The target is the RQC P-site tRNA stabilizing factor from Eubacteriales, a small protein involved in bacterial ribosome quality control. The sequence used here may be a single domain of it.

Target sequence: MRLDKYLKLTRIIKRRTVAKDASSNGIVSVNGKVAKPSTQIKIGDIIQVQFPQSSYKVKVVDIKEHLKKEEATLMYEVIE

The binder is a nanobody, whose three variable loops (CDR1, CDR2 and CDR3) sit on a conserved framework. Numbering runs sequentially along each chain and follows no antibody scheme.

Starting nanobody: EVQLVESGGGLVQAGGSLRLSCVASGITVRLHALAWYRQPPGNERDWVATITLFSTVYADSVKGRFTVSRDNAKNTLYLQMNSLEPEDTATYYCWDHRKKIWGQGTLVTVSS

Modelled complex:
């Protein structure tokens, strides 16, 4: 699954404009490497999102193409 | 040891409001996916809402009436319930998805 789709489906980034900007501006890394919107995500990957005053890491624990609303926040675990 | 303890349940008239608390120990509420579920009398346990670091999602039946929040200093999860209806009568449970732990529940009864 593409990184940009994953961030949207899991609601890690709620707003389309922020998700596109985050992926395009190099503030998202996968396994320590700066990622592109098209970067492929797999279970076990570590996604880091860098904000101006904070940084968060999430572990990919599941990937589903079709999510129920209650499942969206269960696809990842916050590590930091 | 991980523990979740709900409180704040009671009897309330339809149209009223109530705030539930879930005090956590052994986890950090800020970092875990925490959820509210409810079990109406004689029915299955239904999902109400989930909060994570990044987002909060609600079941359609409670959206606009219920609000989930947390107080990181008190390690406590809240459920603010407004415009209560008799259909909201249930035992409400706190759930930690990562640890697979339920609280004991708190009963909410909404009278017409």
């Amino acid at each position: 699954m593409r990184l940009d789709k994953y961030l949207k489906l899991t609601r890690i980034i709620k707003r389309r404009t922020v998700a596109k900007d985050a992926s395009s501006n190099g503030i998202v890394s996968v396994n320590g490497k700066v990622a592109k919107p098209s970067t492929q995500i797999k279970i076990g990957d570590i996604i880091q999102v860098q904000f101006p005053q904070s940084s968060y890491k999430v572990k990919v624990v599941d990937i589903k193409e079709h999510l129920k609303k209650e499942e969206a926040t269960l696809m990842y675990e916050v590590i930091e | 040891e991980v523990q979740l303890v709900e409180s704040g349940g009671g009897l309330v008239q339809a149209g009223g409001s109530l705030r539930l608390s879930c005090v956590a120990s052994g986890i950090t509420v800020r970092l875990h996916a925490l959820a509210w579920y409810r079990q109406p009398p004689g029915n299955e346990r239904d999902w109400v809402a989930t909060i994570t670091l990044f987002s909060t999602v609600y079941a359609d039946s409670v959206k606009g009436r219920f609000t989930v929040s947390r107080d990181n200093a008190k390690n406590t999860l809240y459920l603010q319930m407004n415009s209560l209806e008799p259909e909201d009568t249930a035992t409400y449970y706190c759930w930690d998805h990562r640890k697979k732990i339920w609280g004991q529940g708190t009963l909410v009864t909404v009278s017409s």

The site on the target includes helical residues Lys69, Glu70, Thr73 and Leu74, strand residues Phe51, Tyr56, Val58, Tyr76, Glu77 and Val78, and loop residues Arg11, Ile12, Lys14 and Glu80.

All structures and binding effects here are model predictions, not experimental findings. Each variant edits the baseline, meaning the best design so far, and is compared with it. The first baseline is the starting nanobody, which the model cannot place on the target with confidence.

True or false: with Thr52 to Arg, Leu53 to Asp and Phe54 to Tyr, the nanobody no longer binds as well as the baseline. True, it is predicted to bind less well. These edits make CDR2 more polar and add opposite charges side by side. Neither design has a reliable pose, so contacts cannot explain the drop.

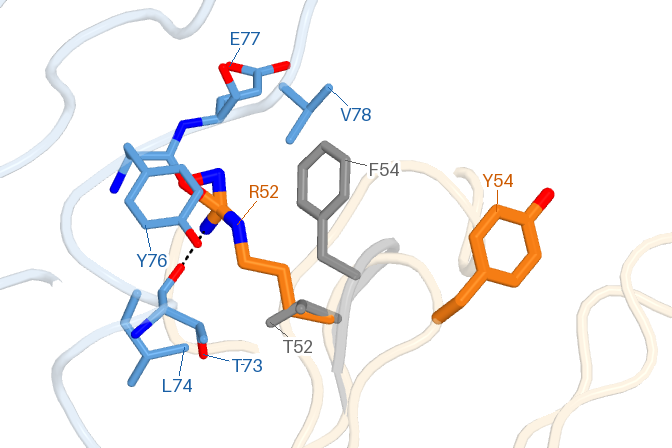
Thr52 to Arg and Phe54 to Tyr near target Thr73, Leu74 and Tyr76, with the old binder laid onto the new pose, old side chains gray, new ones orange and target residues blue. Dashes in these pictures mark polar contacts in a single prediction; some don't hold up in repeat predictions, and the text doesn't count them.

Should I expect His97 to Gln and Arg98 to Thr to leave binding intact, or change it? Change it for the worse, the model says. CDR3 gives up a ring and a positive charge for neutral polar groups, and the nanobody's placement remains uncertain.

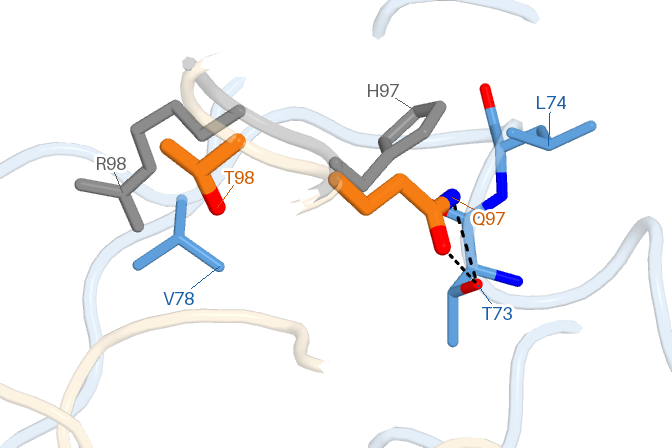
His97 to Gln and Arg98 to Thr near target Thr73, Leu74 and Val78, with the old binder overlaid on the new pose.

True or false: Leu31 to Pro makes the nanobody a weaker binder. True, its predicted binding weakens. Proline restricts the CDR1 backbone, but that alone does not settle the nanobody on the target.

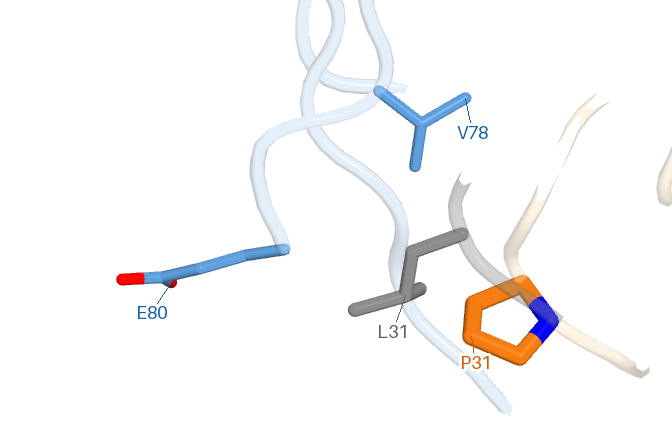
Leu31 to Pro, with target Val78 and Glu80.

Do Leu31 to Ile, Leu53 to Asn and Ser55 to Gly reduce affinity? Yes, computed affinity seems to decrease. The CDR1 edit is conservative, while CDR2 becomes less oily and more flexible. There is still no dependable interface to inspect.

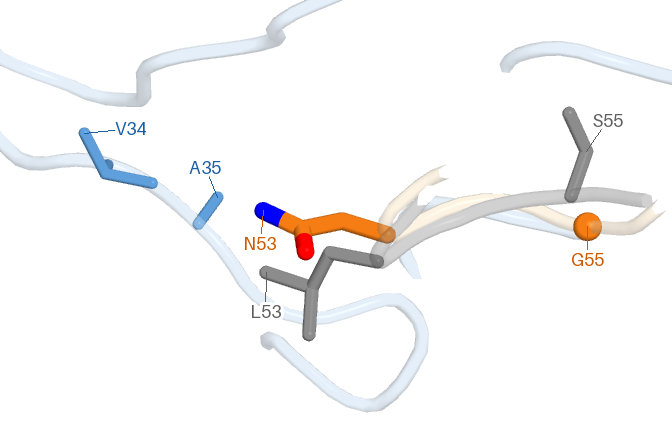
Leu53 to Asn and Ser55 to Gly near target Val34 and Ala35, with the old binder overlaid on the new pose.

Could you tell me whether the Phe54 to Met variant loses or gains affinity? It loses predicted affinity. A flexible hydrophobic chain replaces a flat ring in CDR2. Shape may matter here, though no trustworthy pose backs that inference.

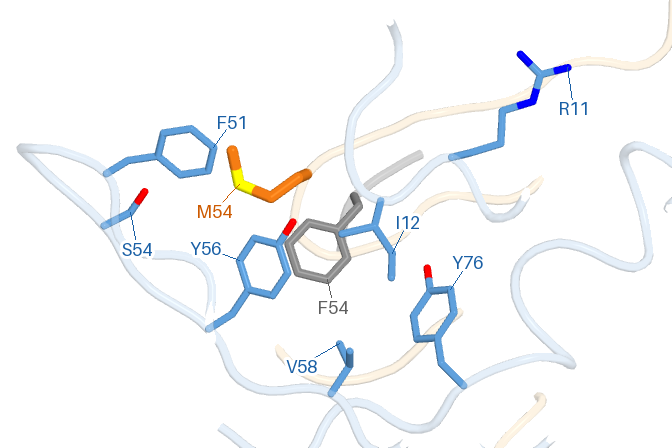
Phe54 to Met, with target Ile12, Phe51, Tyr56, Val58 and Tyr76.

True or false: with His97 to Met, binding falls short of the baseline's. True, modelled binding is poorer. This CDR3 position becomes more hydrophobic and loses its hydrogen-bonding ring, with the pose still unresolved.

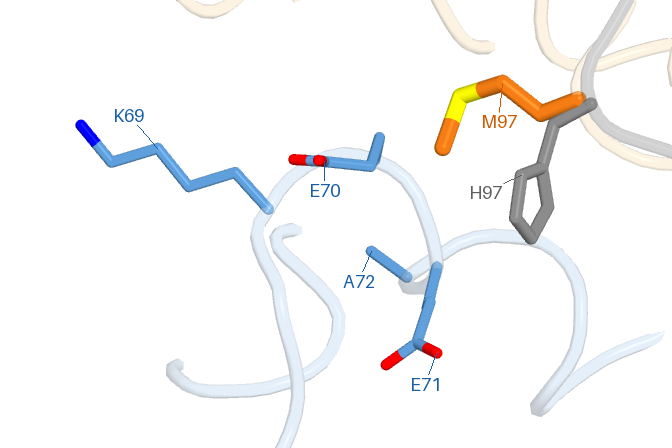
His97 to Met near target Lys69 through Ala72, with the old binder overlaid on the new pose.

Will Arg30 to Asn and Phe54 to Trp preserve binding, or change it? They change predicted binding for the worse. CDR1 loses a charge and CDR2 gains a larger ring. With no settled pose, neither edit can be singled out.

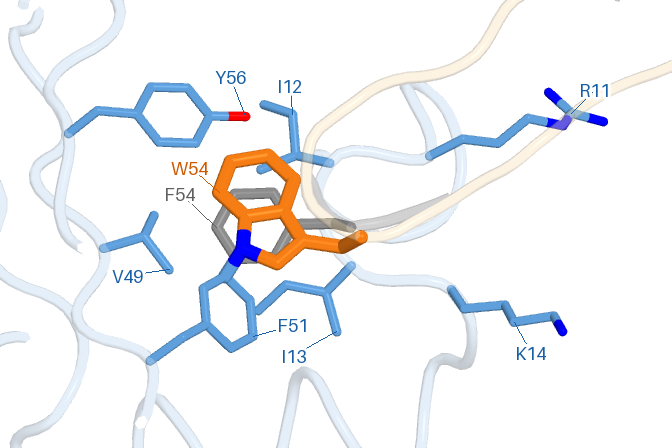
Phe54 to Trp near target Ile12, Phe51 and Tyr56, with the old binder overlaid on the new pose.

True or false: Leu31 to Phe, Leu53 to Arg and Arg98 to Thr make a weaker binder. True, it is expected to be weaker. CDR1 gains a ring, CDR2 gains a positive charge and CDR3 loses one, yet no convincing binding mode appears.

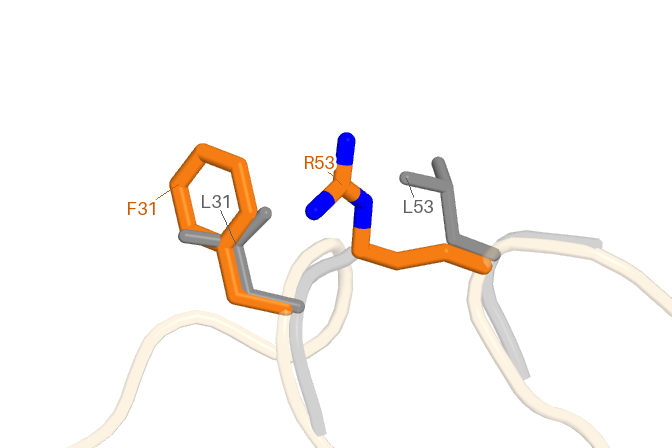
Leu31 to Phe and Leu53 to Arg, with the old binder overlaid on the new pose and no target residue near enough to draw.

Do Leu53 to Glu and Arg98 to Pro lower affinity? Yes, predicted affinity falls. The edits make the nanobody more negative and constrain CDR3, but its position is too uncertain to reveal a cause.

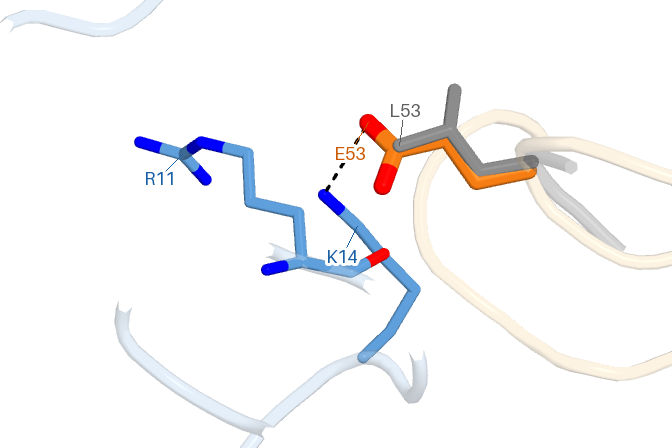
Leu53 to Glu near target Arg11 and Lys14, with the old binder overlaid on the new pose.

Does the variant with Leu31 to Pro and Ala33 to Asn lose or gain affinity? It gains a great deal of predicted affinity, and both CDR1 edits enter the baseline. A credible pose now emerges. The nanobody's Asn33 hydrogen bonds to the target's Thr73, which alanine's methyl group could not do, while Pro31 makes no consistent contact.

Since Pro31 alone was unfavorable, Asn33 appears to make the difference. It is not tested alone, however, and may rely on proline to shape the loop.

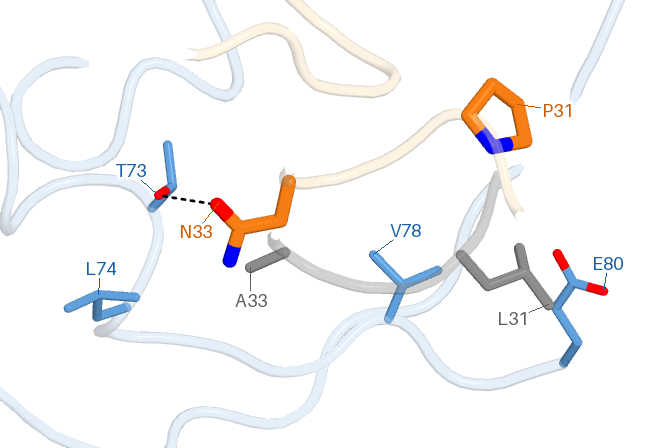
Leu31 to Pro and Ala33 to Asn, with target Thr73, Leu74, Val78 and Glu80.

True or false: with His32 to Trp, the nanobody binds less well than the baseline. True, and the predicted loss is large. In CDR1, His32 rests against the target's Tyr76 and Val78. With tryptophan the model can no longer place the nanobody reliably, perhaps because the double ring is too large for this spot.

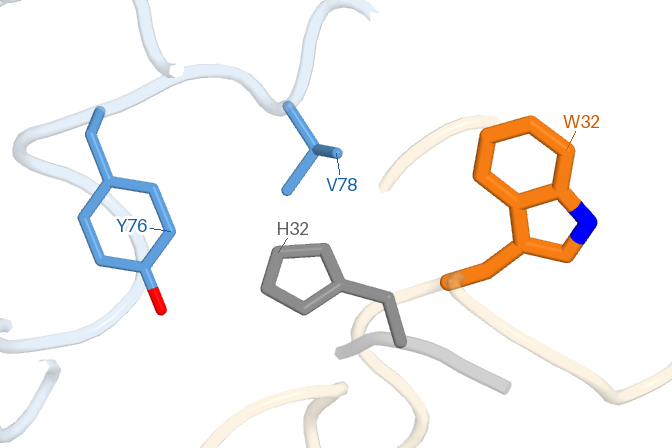
His32 to Trp, with target Tyr76 and Val78.

Should I expect Val57 to Ile to leave binding intact, or change it? Expect a change much for the worse in the model. This CDR2 valine lies against the target's Arg11 and Lys69, whose long side chains offer some nonpolar surface. Isoleucine adds just one carbon, yet the pose becomes unreliable. A tight fit is plausible, though the contacts do not establish it.

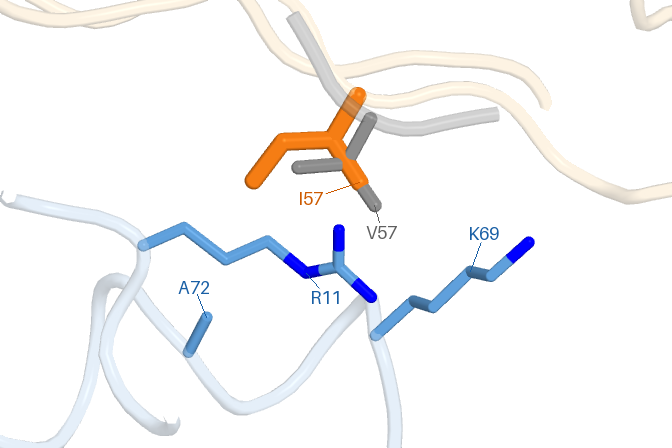
Val57 to Ile, with target Arg11, Lys69 and Ala72.

True or false: Arg30 to Leu and Ser55 to Tyr weaken the binder. True, predicted binding is far weaker. In the baseline, CDR1's Arg30 hydrogen bonds to the backbone of the target's Val78 and lies against its Glu80, forming a salt bridge. CDR2's Ser55 hydrogen bonds to the target's backbone at Arg11. The variant has no dependable pose. Leucine cannot make polar side-chain contacts and tyrosine may crowd the target's loop, so either could contribute.

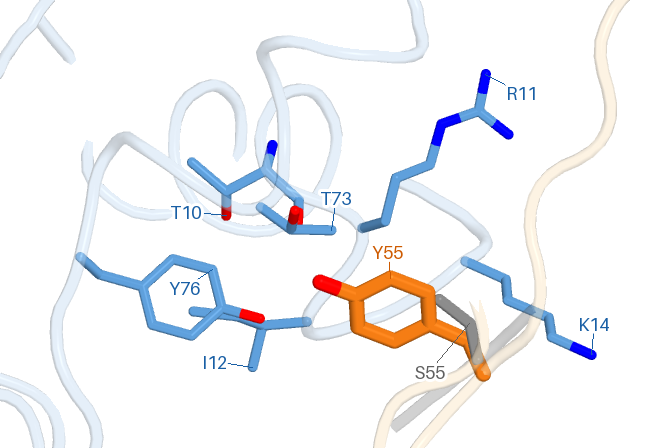
Ser55 to Tyr near target Arg11, Ile12 and Lys14, with the variant overlaid on the baseline's pose.

Do Leu53 to Val, Ser55 to Glu and Val57 to Glu reduce affinity? Yes, computed affinity decreases. The new CDR2 charges do find partners: Glu55 forms salt bridges with the target's Arg11 and Lys14, and Glu57 with its Arg11. But the hydrogen bond from position 55 and the contact between position 57 and target Lys69 disappear. Val53 still touches the target's Tyr56 but, unlike leucine, misses Val78.

Elsewhere, the nanobody's Arg30 loses its salt bridge and His32 its packing. Charge pairs must compete with water, and these apparently do not repay the lost fit.

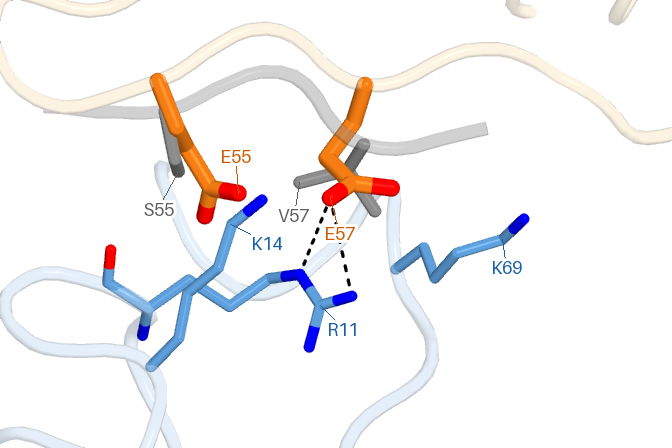
Ser55 to Glu and Val57 to Glu, with target Arg11, Lys14 and Lys69.

Would you tell me whether the Arg30 to Tyr variant loses or gains affinity? It loses affinity in the prediction. Arginine's contacts with the target's Val78 and Glu80 vanish, and tyrosine finds no lasting partner. The nanobody's His32 also comes away from target Tyr76 and Val78.

There are gains: the nanobody's Pro31 meets target Val78 and its Thr50 meets target Thr73, while Asn33 shifts its hydrogen bond to that threonine's backbone. The rearrangement seems not to cover the losses.

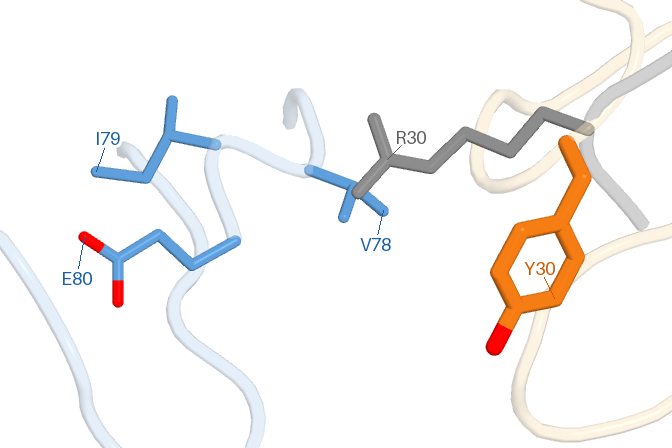
Arg30 to Tyr, with target Val78, Ile79 and Glu80.

True or false: with Asn33 to Ala, Leu53 to Pro and Arg98 to Ile, the nanobody no longer matches the baseline. True, it is predicted to bind far less well. In the baseline, Asn33 hydrogen bonds to the target's Thr73, Leu53 sits against its Tyr56 and Val78, and Arg98 has no regular partner. The variant cannot be placed with confidence. Losing Asn33 is a natural suspect, but the edits come together.

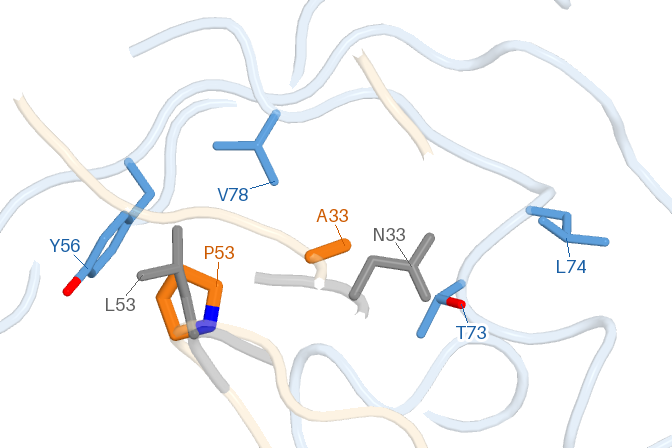
Asn33 to Ala and Leu53 to Pro, with target Tyr56, Thr73, Leu74 and Val78.

Should I expect Leu53 to Pro alone to leave binding intact, or change it? It changes modelled binding for the better, and joins the baseline. Proline keeps leucine's contacts with the target's Tyr56 and Val78, and its ring may hold CDR2 in a useful shape. The nanobody's Thr50 now meets target Thr73, and Asn33 switches to that residue's backbone.

The gain comes even though the nanobody's Arg30 loses its salt bridge and His32 leaves target Tyr76. It also suggests that the previous variant's drop involved Ala33, Ile98 or both.

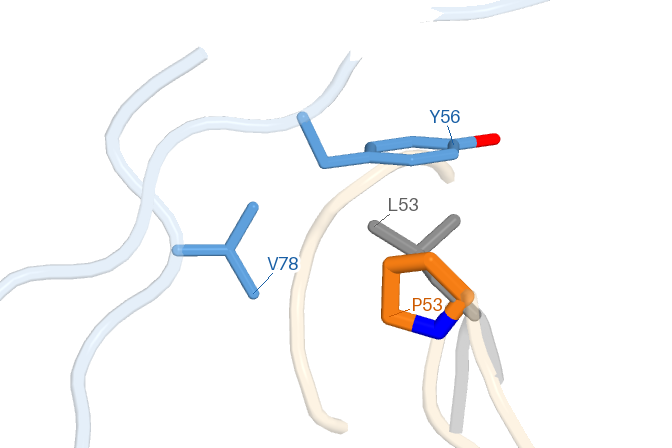
Leu53 to Pro, with target Tyr56 and Val78.

True or false: Arg30 to Gly, Ser55 to Gly and Tyr58 to Ser make a weaker binder. False, predicted binding strengthens, and all three edits carry forward. By now the old side chains only graze the target: Arg30 at Tyr56, Ser55 at Arg11 and Tyr58 at Lys69. Neither glycine makes a persistent contact, but Ser58 in CDR2 hydrogen bonds through its backbone to the target's Lys69. Trimming marginal side chains may let the loops settle, though no single edit can take the credit.

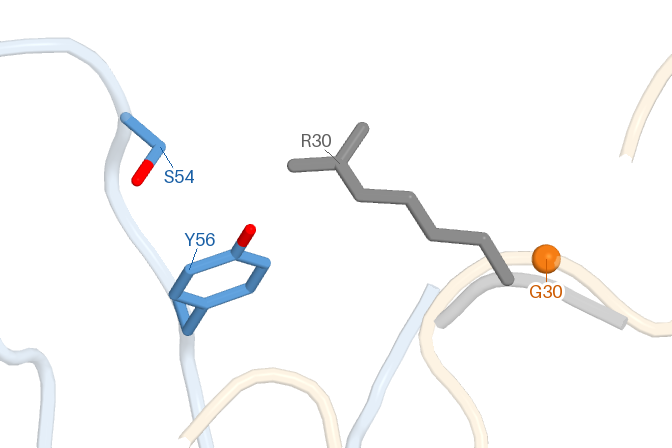
Arg30 to Gly, with target Ser54 and Tyr56.

Do Pro31 to Asp, Thr52 to Ser and Arg98 to His reduce affinity? Yes, computed affinity falls sharply. In the baseline, Pro31 nestles against the target's Tyr56, Val78 and Glu80, Thr52 against its Thr73, and Arg98 against its Glu77. The variant has no reliable pose. Aspartate would put a negative charge beside nonpolar surface and a glutamate, serine lacks threonine's methyl group, and histidine is shorter and mostly neutral. Any of these could matter.

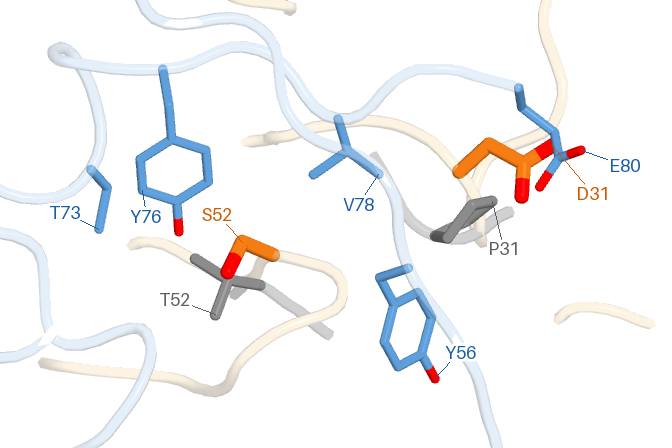
Pro31 to Asp and Thr52 to Ser near target Tyr56, Thr73, Val78 and Glu80, with the variant overlaid on the baseline's pose.

The best design overall carries Arg30 to Gly, Leu31 to Pro, Ala33 to Asn, Leu53 to Pro, Ser55 to Gly and Tyr58 to Ser. It is predicted to bind far better than the start, with moderate confidence in its interface.

Final nanobody: EVQLVESGGGLVQAGGSLRLSCVASGITVGPHNLAWYRQPPGNERDWVATITPFGTVSADSVKGRFTVSRDNAKNTLYLQMNSLEPEDTATYYCWDHRKKIWGQGTLVTVSS

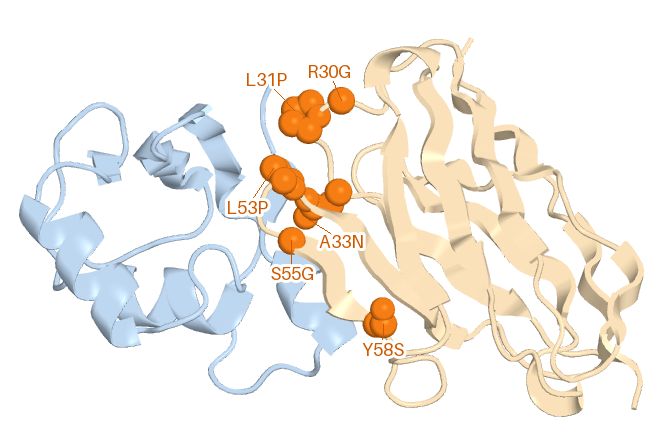
The final complex, with the target pale blue, the binder pale orange and side chains that differ from the start as orange spheres.

The predictions favor a compact polar side chain at nanobody position 33, where asparagine hydrogen bonds to the target's Thr73 backbone and to Tyr76. Beside it, His32 bonds to the target's Val78 backbone. They also favor compact nonpolar rings on the target's Tyr56 and Val78, supplied by Pro31 and Pro53. The nanobody's aromatic Phe54 sits among target Ile12, Phe51, Tyr56, Val58 and Tyr76, although it is never varied once a pose is established.

Around this center, the nanobody's Thr50 and Thr52 cover target Thr73, its Val57 meets Arg11, and its His97 and Arg98 touch Leu74 and Glu77, respectively. Framework residues contribute too: Tyr37 hydrogen bonds to target Glu70, and Trp47 lies against Lys69 and Glu70. The target's Lys69 also engages the nanobody's Ser58 backbone and pairs with its Asp60, though the nanobody's Lys63 brings a like charge close.

The predictions discourage extra bulk at nanobody positions 30, 32 and 57, as well as added salt bridges that come at the expense of packing. With the other edits in place, they favor small residues at positions 30, 55 and 58, around a close-fitting center of hydrogen bonds and hydrophobic contacts.